# Antibody mutations against the molybdopterin synthase sulfur carrier subunit

The binder, an antibody Fv, covers a largely helical surface of the Actinomyces molybdopterin synthase sulfur carrier subunit, where charged side chains surround a leucine and several small residues. All structures and binding effects described here are computed, and none has been measured.

Target sequence: MPPSPETASTAHAESLPETSSESPPETLSVTLRYFAAAAEAAGHPEERLDLPAGTTLAGLREQLAGRDLEMARVIPICSFLVNSVSTPADSLTPLAHGDAVDVLPPFAGG

Starting antibody: VH: QVQLQESGPGLVKPSQTLSLTCSFSGFSLRTSFYVAGWIRQPSGKGLEWLAHIINSINTFYNPSLKSRLTISKDTSKNQVSLKITSVTAADTAVYFCARLNLESEPKWSWGQGTLVTVSS VL: DIQMTQSTSSLSASVGDRVTITCRASQSVSNYLNWYQQKPGKAVKLLIYWASSLQSGVPSRFSGSGSGTDYTLTISSLQQEDFATYFCQQDYSDALTFGQGTKLEIK

Here is the predicted structure of the unmutated complex.
């Protein structure tokens, strides 16, 4: 359920606020928490990531897996929780601003 | 079974651009997670990694050659290509493409290699 | 870049011998270490991946071991078809590097 874009007005008489304040956000922020081999590959246990509005878990997964070789080997075999709810890695439901995404590698490494 | 086949010009003159193509079968660049790249071997010498692409997201280049290399993909033809600009005799080598499977055990598959000779 | 050093460039052995080839990395590669075999004029063949995992179709006389910076390929009983050049390779970093190779010759 993405927000509808709103046209931003150009400045007007002045002291007018910047145009971005009249439009829905074009980006969203998520917090990623990495566990075990995923944290090792990412190089940290947690990060905040800004994403284009409309980004899905499937899209996020592709983005994370494409960072470097360590992430490329781990992310494709991970499972994901979105706000503590197990979510299919190929989900096409858009992420929401403020979502927490947990990245969980398989226990046996497979 | 995944198979990789290199295609190249055989002979290239100095200062020209060398273009190589790797064709994949048994695997789709559109729908799979992968690393695909290029390695070369001058006659009687060791193996030198040139470049790779991770899915469609990031490309990585050998730092000593980076200014002359471009790796790209064409998902409609299921191909990954490498260009090397301003070639010299030092670029004479057998060129291999290789792929790392990211959807199962991560191990490299190699093509058979194609010889490129840089000569006047 | 992570340097991969195979300190022995050439090694002579007889059929039936146990052969050990070593590979040292300039920093830990966390078992992201592969071994390849190449015969003259032939394609490169994967033998061992992830330091110790045997590739399908590779004879069980081949094994890999080691961790961190020090890795070893072992051929437990050398066969005539095993003479070739052997390369180690790390795929830990995004700048992939190979050892210079060890040529195994039969006496």
């Amino acid at each position: 359920m993405p927000p509808s874009p709103e046209t931003a007005s150009t400045a007007h008489a002045e002291s007018l606020p910047e145009t971005s304040s009249e439009s829905p956000p074009e980006t969203l922020s998520v917090t990623l928490r990495y566990f075990a081999a995923a944290a090792e590959a990412a190089g940290h246990p947690e990060e905040r990531l800004d994403l284009p509005a409309g980004t899905t878990l499937a899209g996020l997964r592709e983005q994370l897996a494409g960072r470097d070789l360590e992430m490329a080997r781990v992310i494709p075999i991970c499972s994901f929780l979105v706000n503590s709810v197990s979510t299919p890695a190929d989900s096409l439901t858009p992420l929401a601003h403020g979502d927490a995404v947990d990245v969980l590698p398989p226990f046996a490494g497979g | 079974q995944v198979q990789l086949q290199e295609s190249g010009p055989g002979l290239v003159k100095p200062s020209q651009t060398l273009s190589l193509t790797c064709s994949f079968s048994g695997f789709s660049l559109r729908t799979s997670f992968y690393v695909a790249g290029w390695i070369r071997q001058p006659s009687g010498k060791g193996l030198e990694w040139l470049a790779h692409i991770i899915n469609s997201i990031n490309t990585f280049y050998n730092p000593s050659l980076k200014s002359r290399l471009t790796i790209s993909k064409d998902t409609s033809k299921n191909q990954v290509s490498l260009k090397i600009t301003s070639v010299t005799a030092a670029d004479t080598a057998v060129y291999f493409c290789a792929r790392l499977n990211l959807e199962s055990e991560p191990k490299w598959s190699w093509g058979q290699g194609t010889l490129v000779t840089v000569s006047s | 870049d992570i340097q991969m050093t195979q300190s022995t460039s050439s090694l002579s052995a007889s059929v039936g011998d146990r052969v050990t080839i070593t590979c040292r990395a300039s920093q830990s590669v966390s078992n992201y270490l592969n071994w390849y075999q190449q015969k003259p004029g032939k394609a490169v063949k994967l033998l061992i991946y992830w330091a110790s995992s045997l590739q399908s179709g590779v004879p069980s006389r081949f094994s890999g071991s080691g961790s961190g910076t020090d890795y070893t390929l072992t051929i437990s009983s050398l066969q005539q078809e095993d003479f070739a050049t052997y390369f180690c390779q790390q795929d830990y970093s995004d700048a992939l590097t190979f050892g210079q190779g060890t040529k195994l010759e039969i006496k």

Antibody residues are marked HC (heavy chain) or LC (light chain) and numbered sequentially along each chain; unmarked residues are the target's. Initially, CDR-H2 lies along Gly66 to Leu69, CDR-H1 and CDR-H3 cover neighboring helical residues, and the LC meets Asp68 to Glu70 and Arg73. Each candidate is compared with the parent sequence, the best design so far, which changes only when a candidate ranks higher.

## 1. HC position 54

With glutamine in place of HC Ile54, predicted affinity decreases. Isoleucine rests against Gly66, Asp68 and Leu69. Glutamine hydrogen-bonds to the backbone of Ala65, Gly66 and Asp68, but HC Val35 loses Leu69 and HC Asn58 loses its bond to Arg67. These losses may outweigh the new bonds.

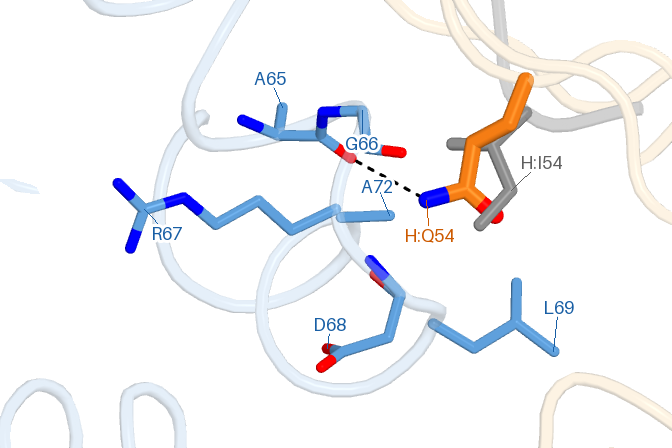
Glutamine in place of HC Ile54 near Ala65 to Leu69, with the old side chain gray, the new orange and target residues blue. Dashes in these pictures mark polar contacts in a single prediction; the discussion ignores those that don't recur across predictions.

## 2. HC positions 102 and 107, LC position 30

This candidate has valine in place of HC Leu102, arginine in place of HC Lys107 and asparagine in place of LC Ser30, and it ranks higher. Valine touches Ala72 and Pro76, where leucine touched Ala72 and Arg73. The other two make no lasting contact, and LC Tyr92 loses its hydrogen bond to Glu70. The contacts leave the gain unexplained; all three mutations carry forward.

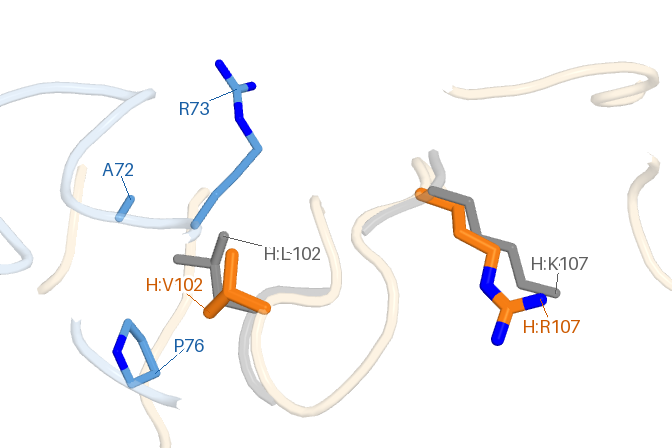
Valine in place of HC Leu102 and arginine in place of HC Lys107, with Ala72, Arg73 and Pro76.

## 3. LC positions 32 and 94

Leucine in place of LC Tyr32 and alanine in place of LC Asp94 decrease predicted affinity sharply. In the parent sequence, the tyrosine lies against Arg73 and the aspartate hydrogen-bonds to the Leu69 backbone. Alanine cannot supply that bond, but the complex is too uncertain to show new contacts.

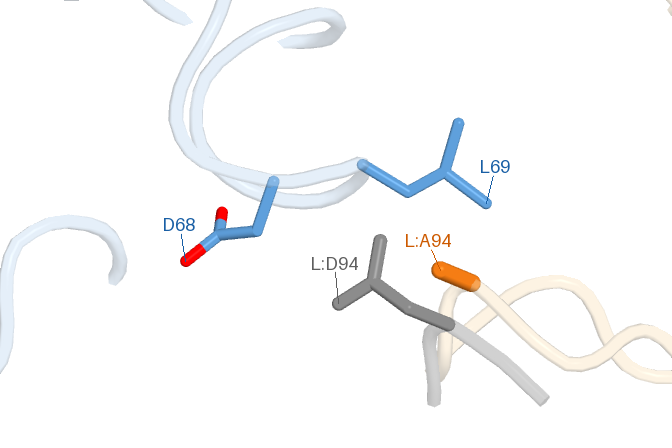
Alanine in place of LC Asp94, beside Asp68 and Leu69.

## 4. HC position 55

With methionine in place of HC Asn55, predicted affinity increases. Asparagine only grazes Glu62, Ala65 and Gly66, whereas methionine settles against Glu62, probably helped by its longer, flexible side chain. The mutation joins the parent sequence.

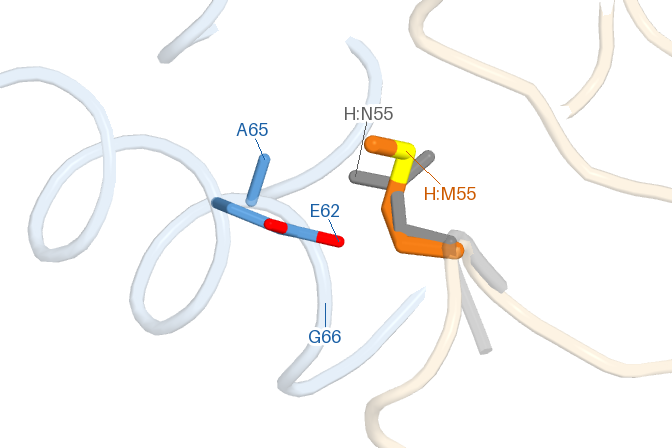
Methionine in place of HC Asn55, with Glu62, Ala65 and Gly66.

## 5. HC position 106

Glutamine in place of HC Pro106 leaves the ranking about level. Both residues lean on Arg73, and glutamine's added hydrogen bond to that residue's backbone brings no evident benefit. Proline stays.

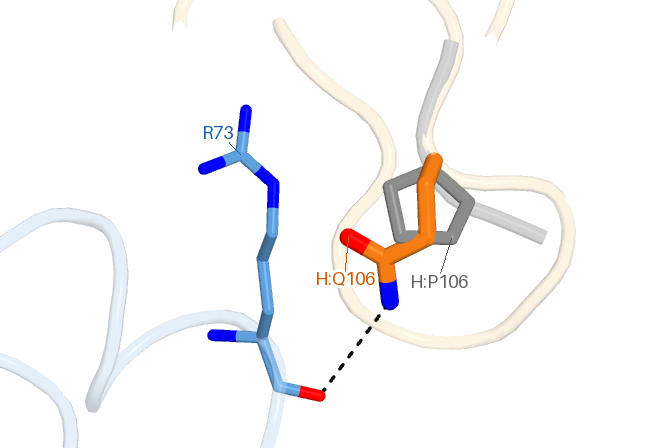
Glutamine in place of HC Pro106, beside Arg73.

## 6. HC position 100, LC position 94

Pairing glutamate in place of HC Leu100 with asparagine in place of LC Asp94 ranks far lower. Glutamate turns packing against Arg73 into a salt bridge, while HC Pro106 loses that arginine. Asparagine keeps the Leu69 backbone bond but stops packing against Asp68 and Leu69, and HC Phe33 and HC Ile57 lose Glu62. The salt bridge apparently cannot repay the lost packing.

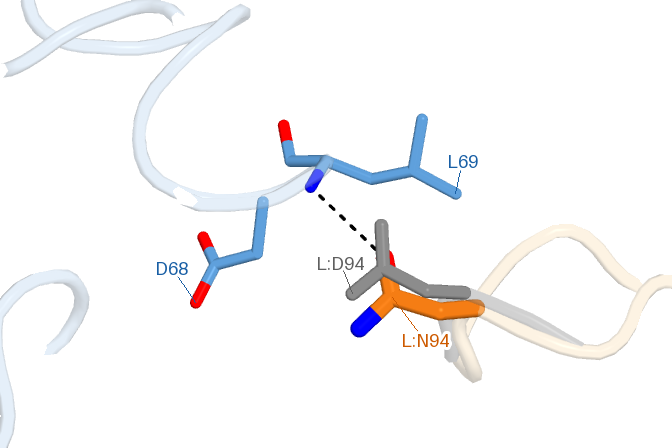
Asparagine in place of LC Asp94, with Asp68 and Leu69.

## 7. HC position 35, LC position 91

With phenylalanine in place of HC Val35 and tyrosine in place of LC Asp91, predicted affinity decreases greatly. Valine touches Leu69, and aspartate shares a backbone hydrogen bond with Arg73. The larger rings may crowd these sites, though no reliable binding arrangement emerges.

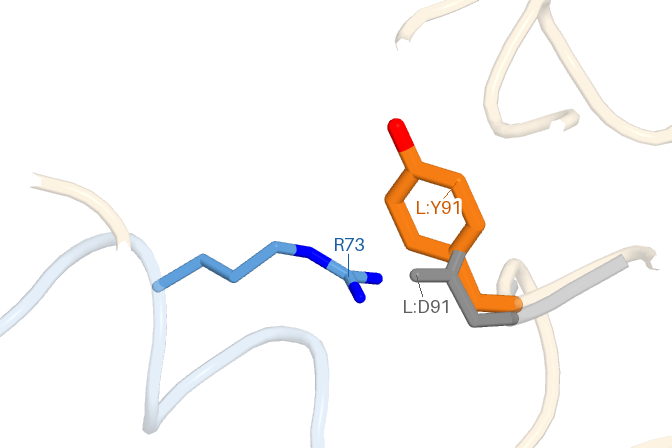
Tyrosine in place of LC Asp91 near Arg73, overlaid on the parent sequence's pose.

## 8. LC positions 92 and 94

A candidate carrying histidine in place of LC Tyr92 and isoleucine in place of LC Asp94 ranks much lower. Histidine exchanges packing against Glu70 for a hydrogen bond. Isoleucine touches Leu69 but loses the bond to its backbone and the Asp68 contact. CDR-H2 also sheds contacts with Gly66, Arg67 and Asp68, suggesting a disturbance across both chains.

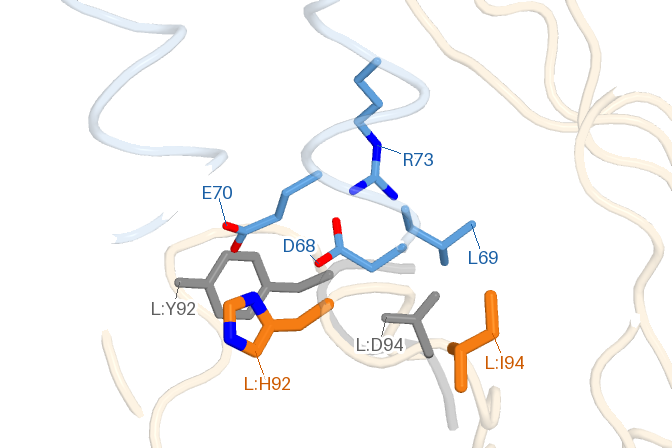
Histidine in place of LC Tyr92 and isoleucine in place of LC Asp94, near Asp68, Leu69 and Glu70.

## 9. HC position 102, LC position 32

Leucine in place of HC Val102 and arginine in place of LC Tyr32 together increase predicted affinity. The restored leucine touches only Ala72, whereas valine here also reaches Arg73 and Pro76. Arginine forms a salt bridge with Glu70 despite sitting near the positive Arg73, and LC Trp50 takes over tyrosine's packing against Arg73. The charge pairing plausibly helps, but neither mutation is tested alone. Both are kept.

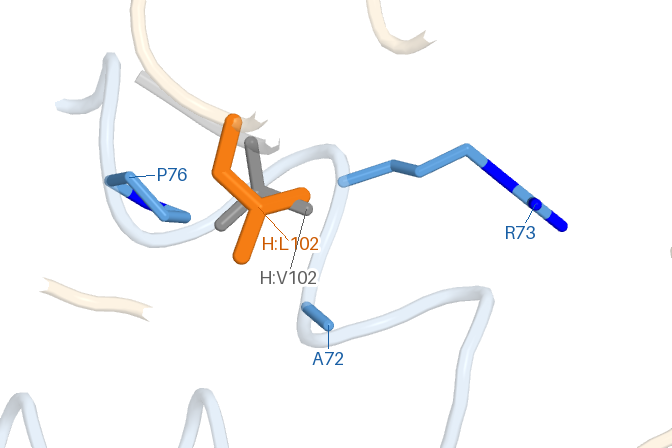
Leucine in place of HC Val102, with Ala72, Arg73 and Pro76.

## 10. LC position 96

With isoleucine in place of LC Leu96, predicted affinity is essentially unchanged. Isoleucine fits against Leu69, which leucine merely brushes, but the closer contact earns nothing and leucine remains.

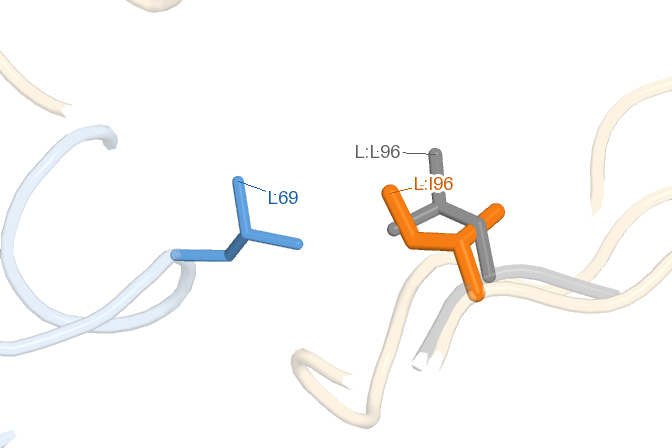
Isoleucine in place of LC Leu96, beside Leu69.

## 11. HC position 58, LC position 93

Tyrosine in place of HC Asn58, combined with lysine in place of LC Ser93, ranks lower. Tyrosine lies against Gln63 and Gly66, giving up asparagine's hydrogen bonds to the Gly66 and Arg67 backbone. Where serine hardly reached Leu69, lysine bonds to it backbone to backbone and touches Asp68. HC His52 and HC Ile57 also lose packing, so a loosened CDR-H2 may be responsible.

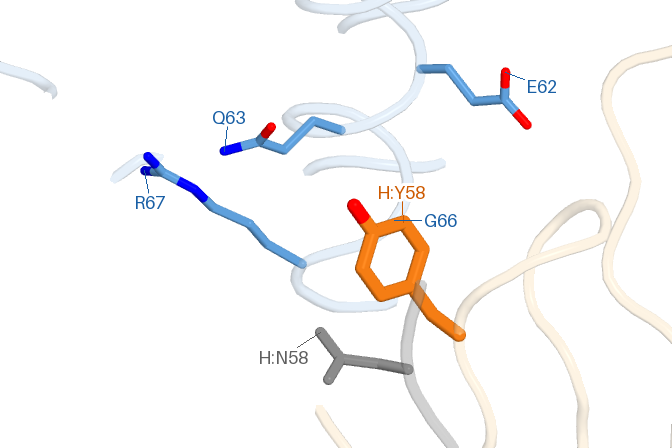
Tyrosine in place of HC Asn58, near Gln63, Gly66 and Arg67.

## 12. HC position 55

Tyrosine in place of HC Met55 decreases predicted affinity. It keeps the contact with Glu62 and adds a hydrogen bond, so contacts alone do not explain the drop. A flexible chain may suit this spot better than a rigid ring.

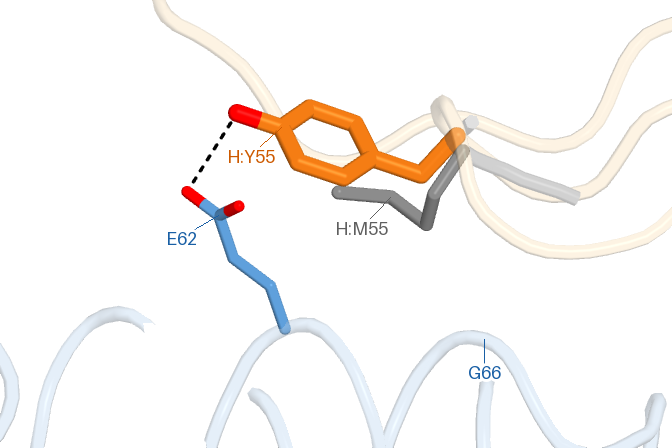
Tyrosine in place of HC Met55, with Glu62 and Gly66.

## 13. HC position 33

With tryptophan in place of HC Phe33, the candidate ranks about the same. Both rings cover Arg61, Ala65 and Pro76. Tryptophan adds Glu62 and LC Leu96 meets Leu69, but phenylalanine seems sufficient and is retained.

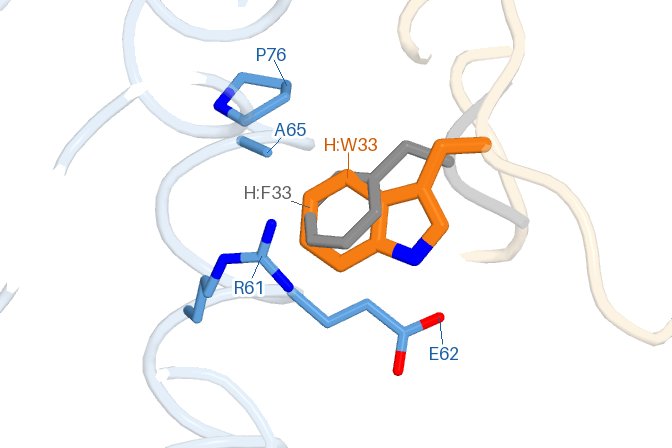
Tryptophan in place of HC Phe33, with Arg61, Glu62, Ala65 and Pro76.

## 14. HC position 57, LC position 94

Arginine in place of HC Ile57 and asparagine in place of LC Asp94 bring a large decrease in predicted affinity. Isoleucine spans Glu62, Gln63 and Gly66, while aspartate holds Asp68 and Leu69. The candidate cannot be placed reliably on the target, leaving the cause unclear.

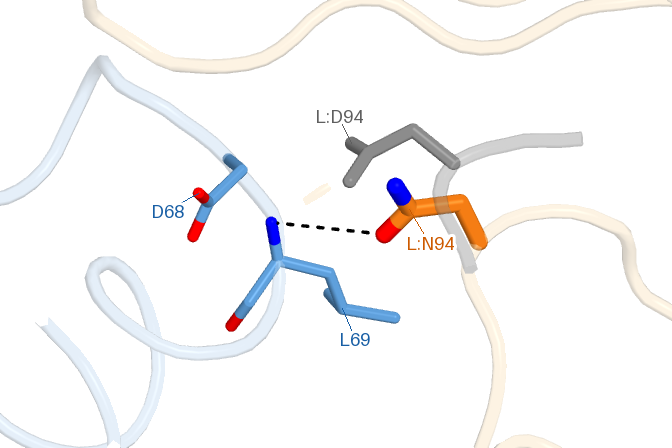
Asparagine in place of LC Asp94, near Asp68 and Leu69.

## 15. HC positions 52 and 60, LC position 30

With alanine in place of HC His52, glutamine in place of HC Phe60 and histidine in place of LC Asn30, the candidate ranks far lower. In the parent sequence, HC His52 touches Leu69, HC Phe60 skims Arg67 and Asp68, and LC Asn30 now hydrogen-bonds to Glu40. No replacement holds a contact, and LC Asp94 stops packing against Leu69. Together these losses probably explain the drop.

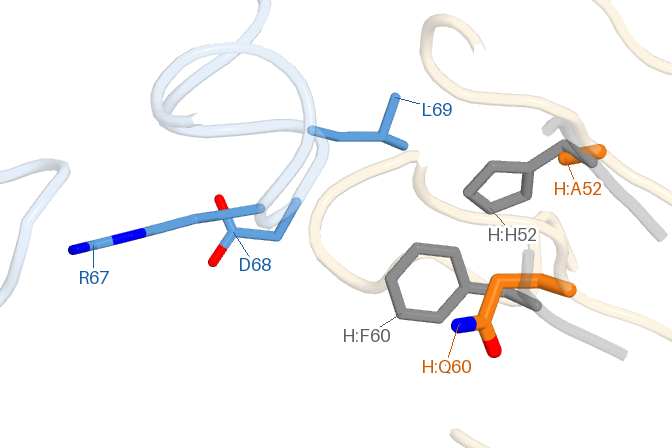
Alanine in place of HC His52 and glutamine in place of HC Phe60, near Arg67, Asp68 and Leu69.

## 16. HC positions 33 and 57, LC position 32

Proline in place of HC Phe33, arginine in place of HC Ile57 and lysine in place of LC Arg32 decrease predicted affinity steeply. Proline loses Arg61 and Ala65 and scarcely reaches Pro76. Lysine stays near Arg73 without the Glu70 salt bridge. Arginine gains a salt bridge to Glu62, apparently too little compensation, while HC Met55 shifts from Glu62 to Ala65 and Gly66.

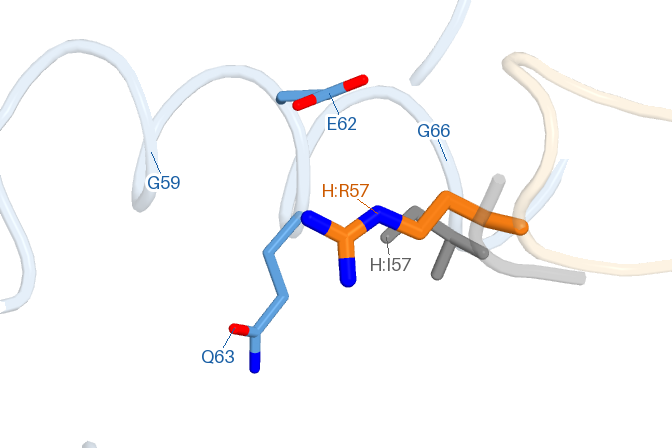
Arginine in place of HC Ile57, near Glu62, Gln63 and Gly66.

## 17. HC positions 54, 55 and 57

Combining histidine in place of HC Ile54, aspartate in place of HC Met55 and leucine in place of HC Ile57 ranks much lower. The parent residues pack along the surface between Glu62 and Leu69. Aspartate might repel Glu62, but without a dependable model of the complex this is conjecture.

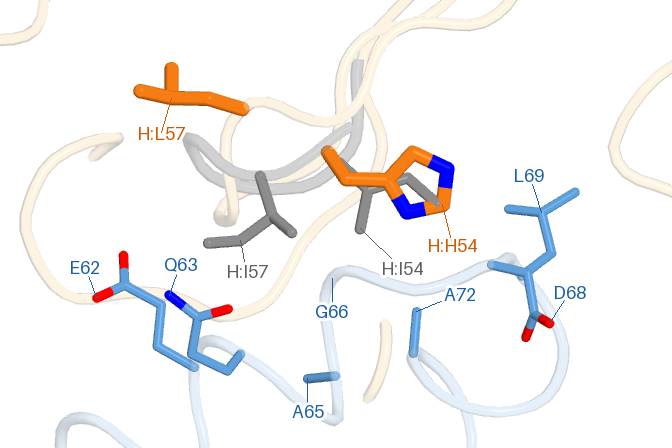
Histidine in place of HC Ile54 and leucine in place of HC Ile57 near Glu62, Gly66 and Leu69, overlaid on the parent sequence's pose.

## 18. HC positions 55 and 102, LC position 32

With tyrosine in place of HC Met55, asparagine in place of HC Leu102 and tyrosine in place of LC Arg32, predicted affinity decreases strongly. HC Tyr55 only grazes Glu62, and asparagine touches Pro76 instead of Ala72. LC Tyr32 replaces LC Trp50 against Arg73, and the Glu70 salt bridge disappears. HC Tyr55 alone costs less in candidate 12, so one or both of the other mutations probably contribute.

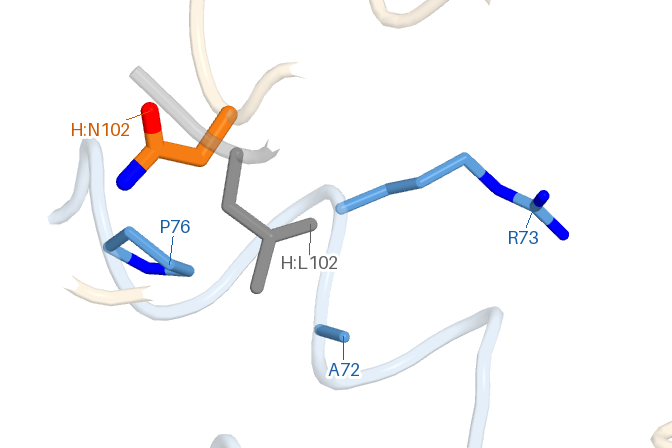
Asparagine in place of HC Leu102, with Ala72, Arg73 and Pro76.

## What the predictions favor

Candidate 9 is the best design, ranking far higher than the start with a confidently predicted interface. It differs from the start by HC Met55, HC Arg107, LC Asn30 and LC Arg32.

Final antibody: VH: QVQLQESGPGLVKPSQTLSLTCSFSGFSLRTSFYVAGWIRQPSGKGLEWLAHIIMSINTFYNPSLKSRLTISKDTSKNQVSLKITSVTAADTAVYFCARLNLESEPRWSWGQGTLVTVSS VL: DIQMTQSTSSLSASVGDRVTITCRASQSVNNRLNWYQQKPGKAVKLLIYWASSLQSGVPSRFSGSGSGTDYTLTISSLQQEDFATYFCQQDYSDALTFGQGTKLEIK

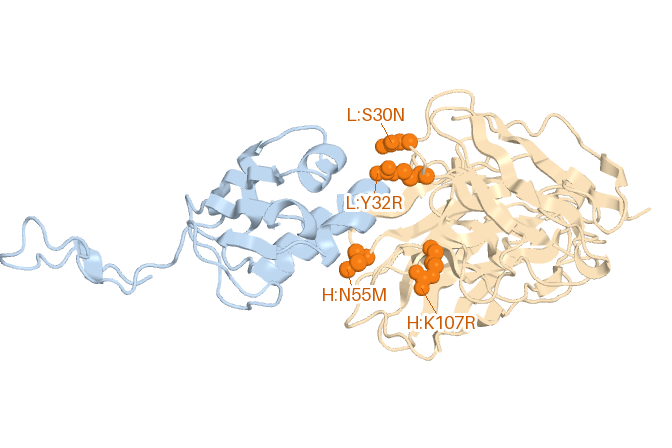
The final complex, with the target pale blue, the binder pale orange and side chains that differ from the start as orange spheres.

The predictions favor largely nonpolar HC packing: an aromatic ring at HC 33 over Arg61, Ala65 and Pro76; HC Val35, HC His52 and HC Ile54 around Leu69; HC Ile57 over Gly66; and an aliphatic residue at HC 102 against Ala72. Flexible HC Met55 beside Glu62 is the only gain traced to a single mutation.

The favored polar residues are HC Asn58 at the Gly66 and Arg67 backbone, LC Asn30 at Glu40, LC Arg32 at Glu70, LC Asp91 at Arg73 and LC Asp94 at the Leu69 backbone. Although LC Asp94 sits near the negative Asp68, every candidate replacing it ranks far lower, always alongside another mutation.

The predictions argue against glutamine at HC 54, tyrosine at HC 55, and bulky rings at HC 35 and LC 91 together. They also discourage adding a hydrogen bond or salt bridge when the packing it displaces is not made up elsewhere.